Scientist: The target is growth arrest and DNA damage inducible beta.

Target sequence: MTLEELVACDNAAQKMQTVSAAVEELLVAAQRQDRLTVGVYESAKLMNVDPDCVVLCLLAIDEEEEDDIALQIHFTLIQSFCCDNDINIVRVSGMQRLAQLLGEPAETQGTTEARDLHCLLVTNPHTDAWKSHSLVEVASYCEESRGNNQWVPYISLQER

Starting nanobody: QVQLQESGGGLVQAGGSLRLSCTYSGQTSDISDLGWFRQAPGKERETVATIIIVFGYIQYADAVKGRFTISRDNAKDTVYLEMNSLKPEDTAVYYCASWDGRYFSSTPSNWGQGTQVTVSS

The predicted pose of the binder on its target:
């Protein structure tokens, strides 16, 4: 392994760690501030009605689900919509971590239905650009990835 | 709960045309997708055509492309299957189906009772 290969490997791992932390912080903050839409269906509805309020789209999938044809079709349609509307979009793995971050199902007694976490929208519905350092970091990652011809960059959320 | 009712089946000669209708009722705001399926005697049920409502995205089985058209009339809560250039191989029970948008699933959550289409040679 050359020195150049070793340095490139370190830089990629550090960049992934930084953007992963930014995504986690962003999602927690967005949910707390009622700026998070959860679910493939709910996200598609919002994008069709008010796409201008969407500032980031996350498509979440682990390797075990990549052969689900229906899910892949829905992801393709959402990606196309985001591209047409200049919405930053990322693909995320780590569904268990994502569930942990967004937490707890409603504490309703007797319900066992899990939320659909395959698609999440971060929104800013009304005012000045929402001042979020984490959003800026994720947006910068998306811009850099497009410069490298990766239109939907990948982010890994890892269990600790 | 969503209820689905098909109509429009019948006997038709090869080369003919038929229009199937499916009226949906109940909690229709939960419907994310609609589709037509068919099951010929001795065969497994197969997809004919589907529509993802929010995107207007339509897919057809290869066997029916160019001959069948799915469409929807939202004012009447009805989805249609226009079947042209019918062949004996199109003989089957045709089912209307819907997906529940509250849950992501690759299989429909609601089915109609089916309508028989018979194409004679």
């Amino acid at each position: 392994m050359t020195l150049e290969e070793l340095v490139a490997c370190d830089n990629a791992a550090q960049k992934m760690q930084t953007v992963s932390a930014a995504v986690e912080e962003l999602l927690v903050a967005a949910q707390r501030q009622d700026r998070l839409t959860v679910g493939v269906y709910e996200s598609a509805k919002l994008m069709n009605v008010d796409p201008d309020c969407v500032v980031l789209c996350l498509l979440a999938i682990d390797e075990e689900e990549e052969d689900d044809i229906a899910l892949q079709i829905h992801f393709t349609l959402i990606q196309s919509f985001c591209c047409d509307n200049d919405i930053n979009i990322v693909r995320v793995s780590g569904m268990q971590r994502l569930a942990q971050l967004l937490g707890e199902p409603a504490e309703t007694q007797g319900t066992t239905e899990a939320r659909d976490l395959h698609c999440l929208l971060v929104t800013n519905p009304h005012t000045d650009a929402w001042k979020s350092h984490s959003l800026v970091e994720v947006a910068s990652y998306c811009e850099e990835s497009r410069g490298n011809n990766q239109w939907v960059p990948y982010i890994s959320l890892q269990e600790r | 709960q969503v209820q689905l009712q098909e109509s429009g089946g019948g006997l038709v000669q090869a080369g003919g045309s038929l229009r199937l209708s499916c009226t949906y009722s109940g909690q229709t705001s939960d419907i994310s997708d609609l589709g037509w399926f068919r099951q010929a005697p001795g065969k497994e049920r197969e997809t004919v055509a589907t529509i993802i409502i929010v995107f207007g995205y339509i897919q057809y089985a290869d066997a029916v492309k160019g001959r069948f058209t799915i469409s929807r009339d939202n004012a009447k809560d009805t989805v249609y299957l226009e079947m042209n250039s019918l062949k004996p191989e199109d003989t089957a029970v045709y089912y209307c189906a819907s997906w529940d948008g509250r849950y992501f699933s690759s299989t429909p959550s609601n089915w109609g009772q089916g309508t028989q289409v018979t194409v004679s040679s």

All structures and binding outcomes here are computed, not measured.

What happens with F104L, numbering sequentially along each chain? The binder's Phe104, in CDR3, rests against the target's Val40, Ala70, Leu71 and His74.

Colleague: The candidate is predicted to bind more weakly than the starting design, our first reference. It has no reliable pose, so its contacts are unknown. Leucine may be too small to replace the flat ring.

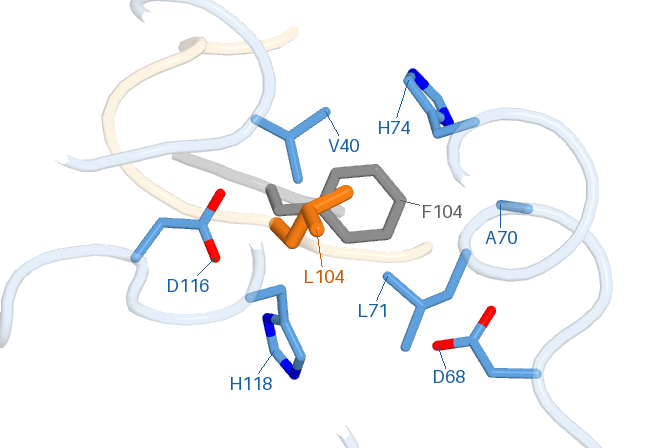
F104L near the target's Val40, Ala70, Leu71 and His74, with the old side chain gray, the new one orange and target residues blue. Only one of the repeated predictions is pictured each time, with dashes for its possible hydrogen bonds; the text goes by what most predictions agree on, which may be fewer bonds.

Scientist: And F104Y, starting from the same phenylalanine contacts?

Colleague: That one is predicted to bind far more tightly and becomes the reference. Tyr104 hydrogen-bonds to the target's Asp68 and lies against Leu71, Asp116 and His118. The added hydroxyl probably lets the ring bridge a greasy helix surface and polar loops. Elsewhere, the binder's Val54 gains contact with the target's Tyr41, while its Tyr103 loses a hydrogen bond to Glu113.

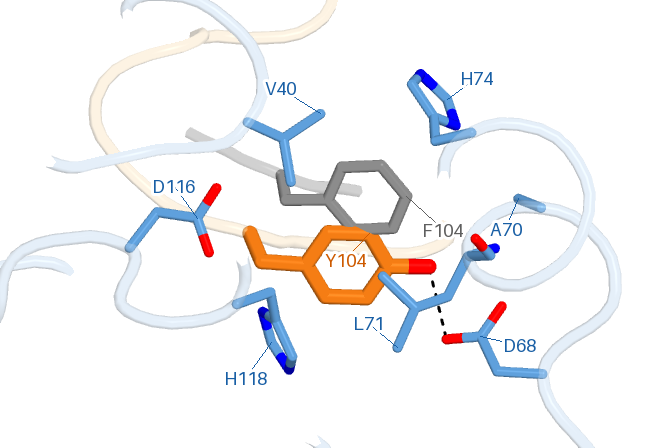
F104Y with the target's Asp68, Leu71, His74, Asp116 and His118.

Scientist: In CDR2, Val54 touches the target's Tyr41, Ala44 and Lys45, and its backbone hydrogen-bonds to Asn48. What does V54D do?

Colleague: Predicted binding is weaker. Asp54 keeps those contacts except Tyr41, and the binder's Ile31 loses its backbone hydrogen bond to that tyrosine. Despite the positive Lys45 nearby, this spot seems to suit a nonpolar side chain.

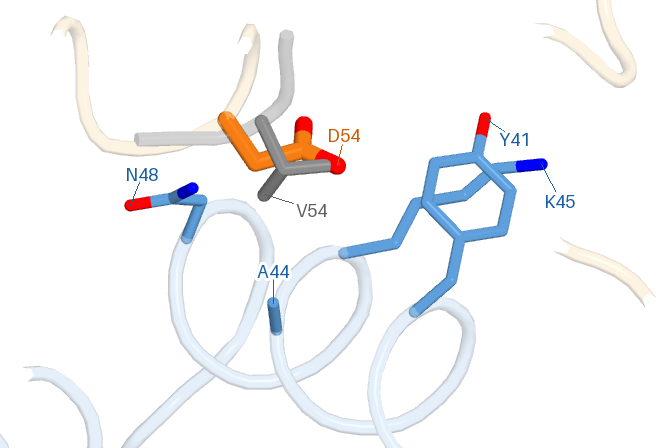
V54D beside the target's Tyr41, Ala44, Lys45 and Asn48.

Scientist: What about Y103D? Tyr103 in CDR3 leans on the target's Glu113.

Colleague: The candidate is expected to bind much more weakly. Asp103 puts a negative charge near Glu113, and they probably repel. The binder's Tyr104 trades Asp68 and His118 for His74, and its Ser29 loses a backbone hydrogen bond to the target's Tyr41. A new hydrogen bond from the binder's Asp33 to His74 does not compensate.

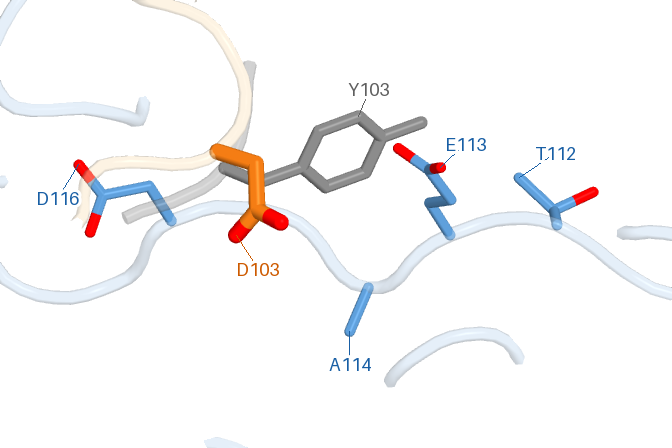
Y103D near the target's Glu113, Ala114 and Asp116.

Scientist: Ile31 in CDR1 hydrogen-bonds to the target's Tyr41 through its backbone. How does I31F fare?

Colleague: It binds more weakly in the prediction. Phe31 has no lasting target contact, and the binder's Ser29 and Val54 also let go of Tyr41, although Asp33 reaches the target's His74 and Phe55 its Phe81. A side chain can influence where its backbone lies, so the ring may displace the loop.

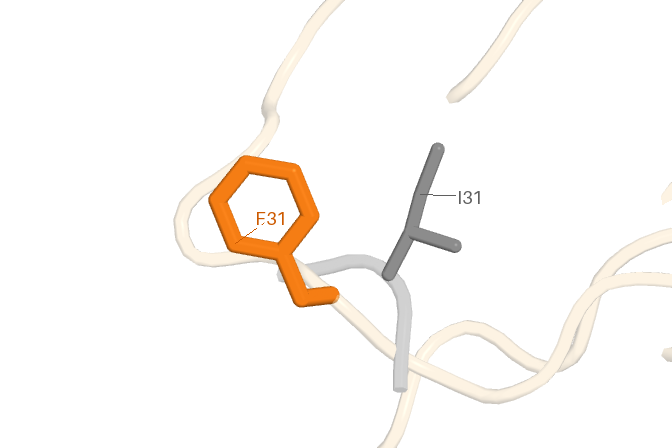
I31F, with the old binder laid onto the new pose and no target residue close enough to draw.

Scientist: Ile52 in CDR2 sits against the target's His74. What comes of I52Y?

Colleague: Weaker binding is predicted. Tyr52 keeps His74 and adds Leu77, while the binder's Phe55 exchanges the target's Ile78 for Phe81. The larger residue may push its neighbour out of a better fit.

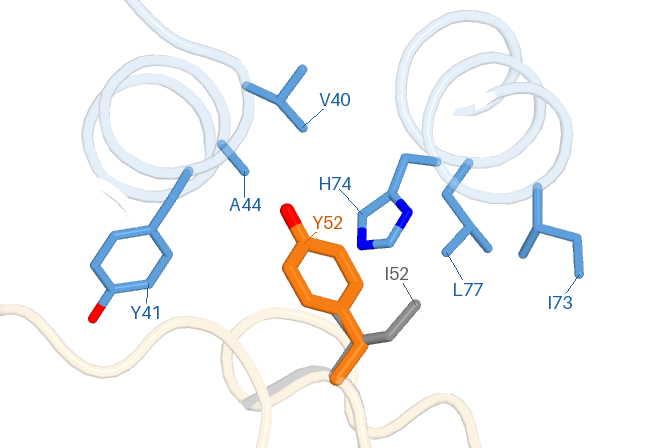
I52Y with the target's Ile73, His74 and Leu77.

Scientist: And S32T? Ser32 in CDR1 lies against the target's Tyr41.

Colleague: This candidate is predicted to bind far more weakly. Thr32 still touches Tyr41, but the binder's Ser29 and Ile31 lose their backbone hydrogen bonds to it, while Asp33 gains one to His74. Threonine's extra methyl branches close to the backbone and may upset the loop's shape.

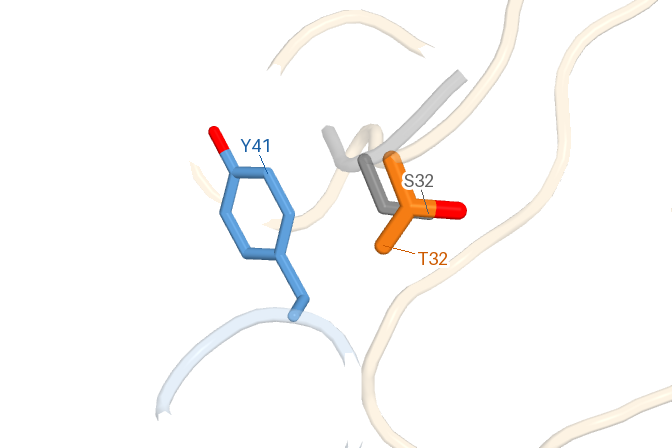
S32T next to the target's Tyr41.

Scientist: Phe55 in CDR2 contacts the target's Ala44, Leu77 and Ile78. What does F55D give?

Colleague: Much weaker predicted binding, with no trustworthy pose from which to read contacts. Those target residues are nonpolar, and aspartate would presumably pay to shed its water there while covering less surface.

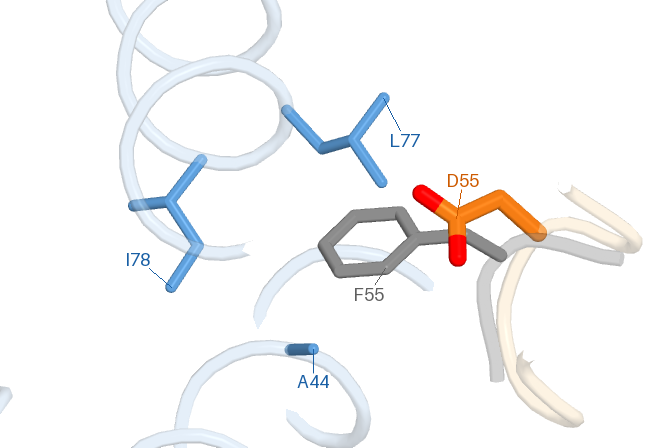
F55D with the target's Ala44, Leu77 and Ile78.

Scientist: Gly101 in CDR3 only grazes the target's Tyr41. How does G101K compare with the reference?

Colleague: It is expected to bind far more weakly, and its placement is too uncertain to describe. There may be little room for a side chain, or the loop may need glycine's backbone freedom.

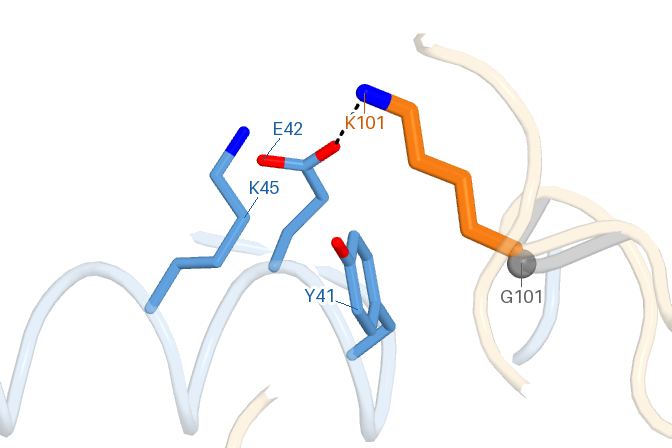
G101K near the target's Tyr41, Glu42 and Lys45.

Scientist: What about G101F, at that same lightly touching glycine?

Colleague: This is also predicted to bind more weakly. Phe101 meets the target's Tyr41 and Glu42, and the binder's Tyr104 reaches Tyr41 too, but Ser29, Ile31 and Val54 all lose their hold on it. The added bulk appears to disturb the arrangement around that tyrosine.

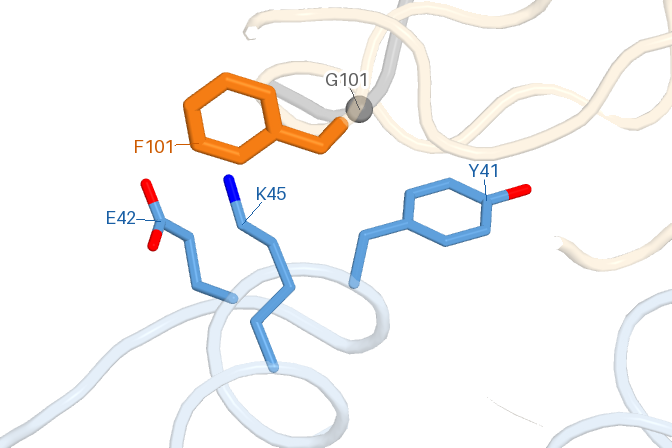
G101F beside the target's Tyr41, Glu42 and Lys45.

Scientist: Tyr104 hydrogen-bonds to the target's Asp68 and touches Leu71, Asp116 and His118. What does Y104H do?

Colleague: The computed result is weaker binding. His104 keeps the same partners, including the hydrogen bond, so the contacts don't explain it. Perhaps the smaller, more polar ring fills the site less well.

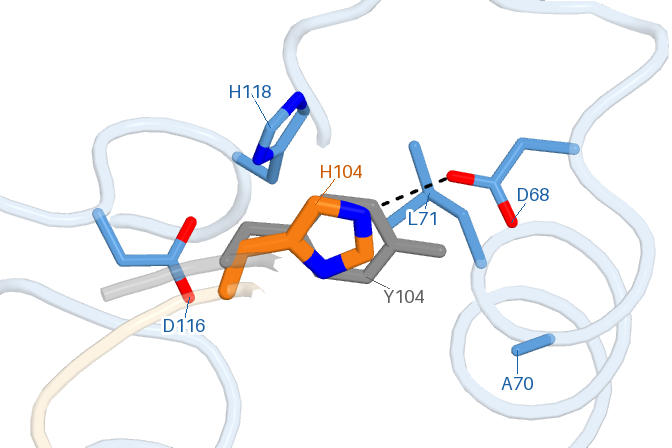
Y104H with the target's Asp68, Leu71, Asp116 and His118.

Scientist: And F55W, where the phenylalanine sits on the target's Ala44, Leu77 and Ile78?

Colleague: The candidate is predicted to bind more tightly, so it becomes the reference, carrying F55W/F104Y. Trp55 keeps those contacts and extends to Met47, Asn48 and Phe81. Its larger ring system likely covers more of this mostly hydrophobic helical patch, outweighing the contact the binder's Val54 loses with the target's Tyr41.

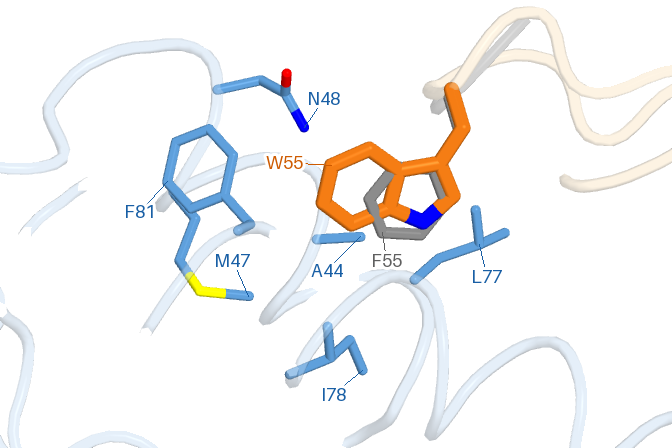
F55W among the target's Ala44, Met47, Asn48, Leu77, Ile78 and Phe81.

Scientist: Asp30 in CDR1 hardly meets the target's Tyr41. What happens with D30T?

Colleague: Predicted binding is essentially unchanged, and the reference keeps aspartate. Thr30 is just as marginal to the interface, which probably explains why removing the charge matters little.

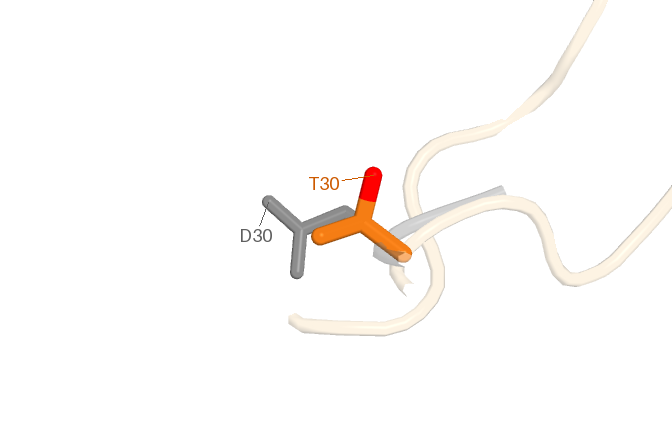
D30T, with no target residue near enough to draw.

Scientist: What does G101L give, in place of the glycine that brushes the target's Tyr41?

Colleague: It is modelled to bind more weakly. Leu101 contacts the target's Tyr41 and Glu42 with no losses elsewhere, so the contacts alone don't account for it. Since lysine, phenylalanine and leucine all fall short, the loop may depend on glycine's small size or flexibility.

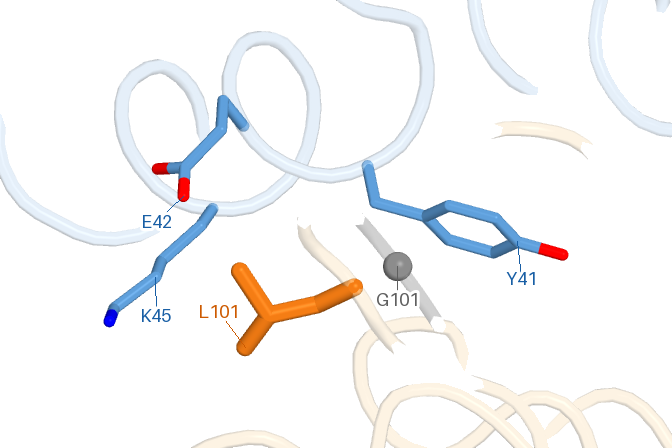
G101L near the target's Tyr41, Glu42 and Lys45.

Scientist: Tyr57 in CDR2 rests on the target's Ile73 and Leu77. How does Y57F do?

Colleague: It is predicted to bind about as tightly as the reference, which stays. Phe57 touches the same residues, suggesting that the ring does the work and the hydroxyl is dispensable.

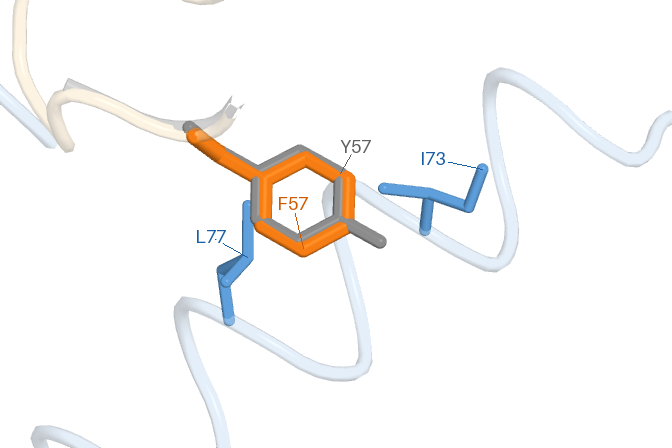
Y57F against the target's Ile73 and Leu77.

Scientist: In the reference, Asp33 of CDR1 only skims the target's His74. What about D33E?

Colleague: Tighter binding is predicted, and the substitution joins the reference. Glu33 still scarcely touches His74, so its own contacts offer no explanation. The binder's Val54 regains the target's Tyr41, hinting at an indirect adjustment of the loops.

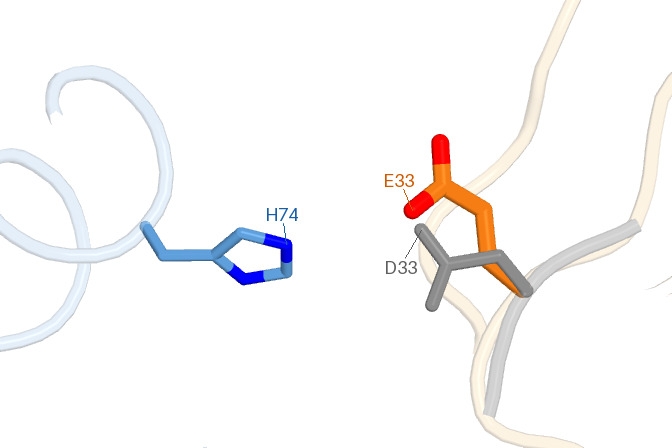
D33E near the target's His74.

Scientist: Tyr104 now hydrogen-bonds to the target's Asp68 and the backbone of Leu71, and lies against both, plus Asp116 and His118. What does Y104M do?

Colleague: The candidate is expected to bind more weakly. Met104 touches Val40, Leu71, His74 and Asp116 but makes neither hydrogen bond, and the binder's Val54 slips off the target's Tyr41. Taken together, the variants suggest this site prefers a full-sized aromatic ring with a polar tip.

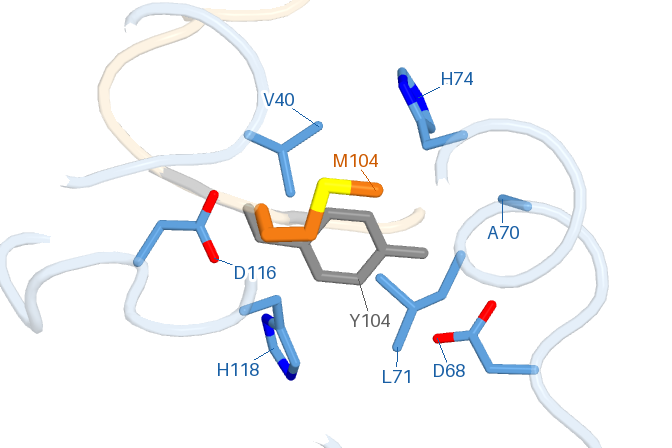
Y104M with the target's Val40, Asp68, Leu71, His74, Asp116 and His118.

Scientist: Which design is best overall?

Colleague: The one carrying D33E/F55W/F104Y. It is predicted to bind far more tightly than the starting nanobody, with a confidently modelled interface.

Its sequence is: QVQLQESGGGLVQAGGSLRLSCTYSGQTSDISELGWFRQAPGKERETVATIIIVWGYIQYADAVKGRFTISRDNAKDTVYLEMNSLKPEDTAVYYCASWDGRYYSSTPSNWGQGTQVTVSS

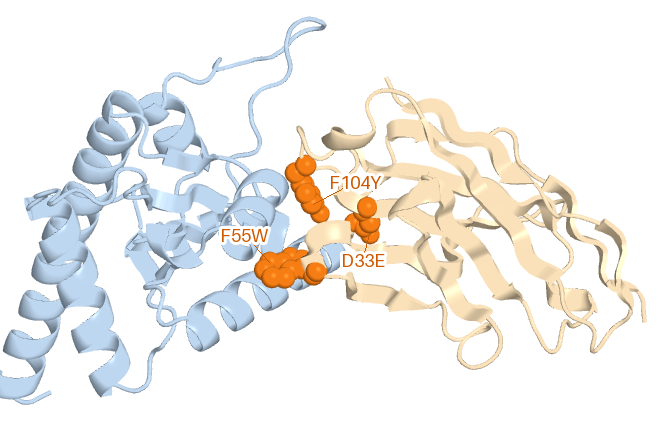
The final complex, with the target pale blue, the binder pale orange and side chains that differ from the start as orange spheres.

Scientist: So what does this target want from a binder?

Colleague: The predictions favor aromatic residues at binder positions 104 and 55. Tyrosine at 104 covers the target's Leu71 and hydrogen-bonds to Asp68, while tryptophan at 55 spans the patch formed by Ala44, Met47, Leu77, Ile78 and Phe81. Around them, the binder does well with compact nonpolar residues at 52 and 54, and either tyrosine or phenylalanine at 57.

They also favor keeping Ile31 and Ser32, which appear to position CDR1 for backbone hydrogen bonds from Ser29 and Ile31 to the target's Tyr41. Glutamate is preferred to aspartate at binder position 33, for unclear reasons, and position 30 tolerates threonine.

The predictions argue against aspartate at binder positions 54 and 55, or at 103 beside the target's Glu113. They likewise disfavor extra bulk at 31, 32 and 52, and replacing Gly101 with a large residue, even one that adds contacts.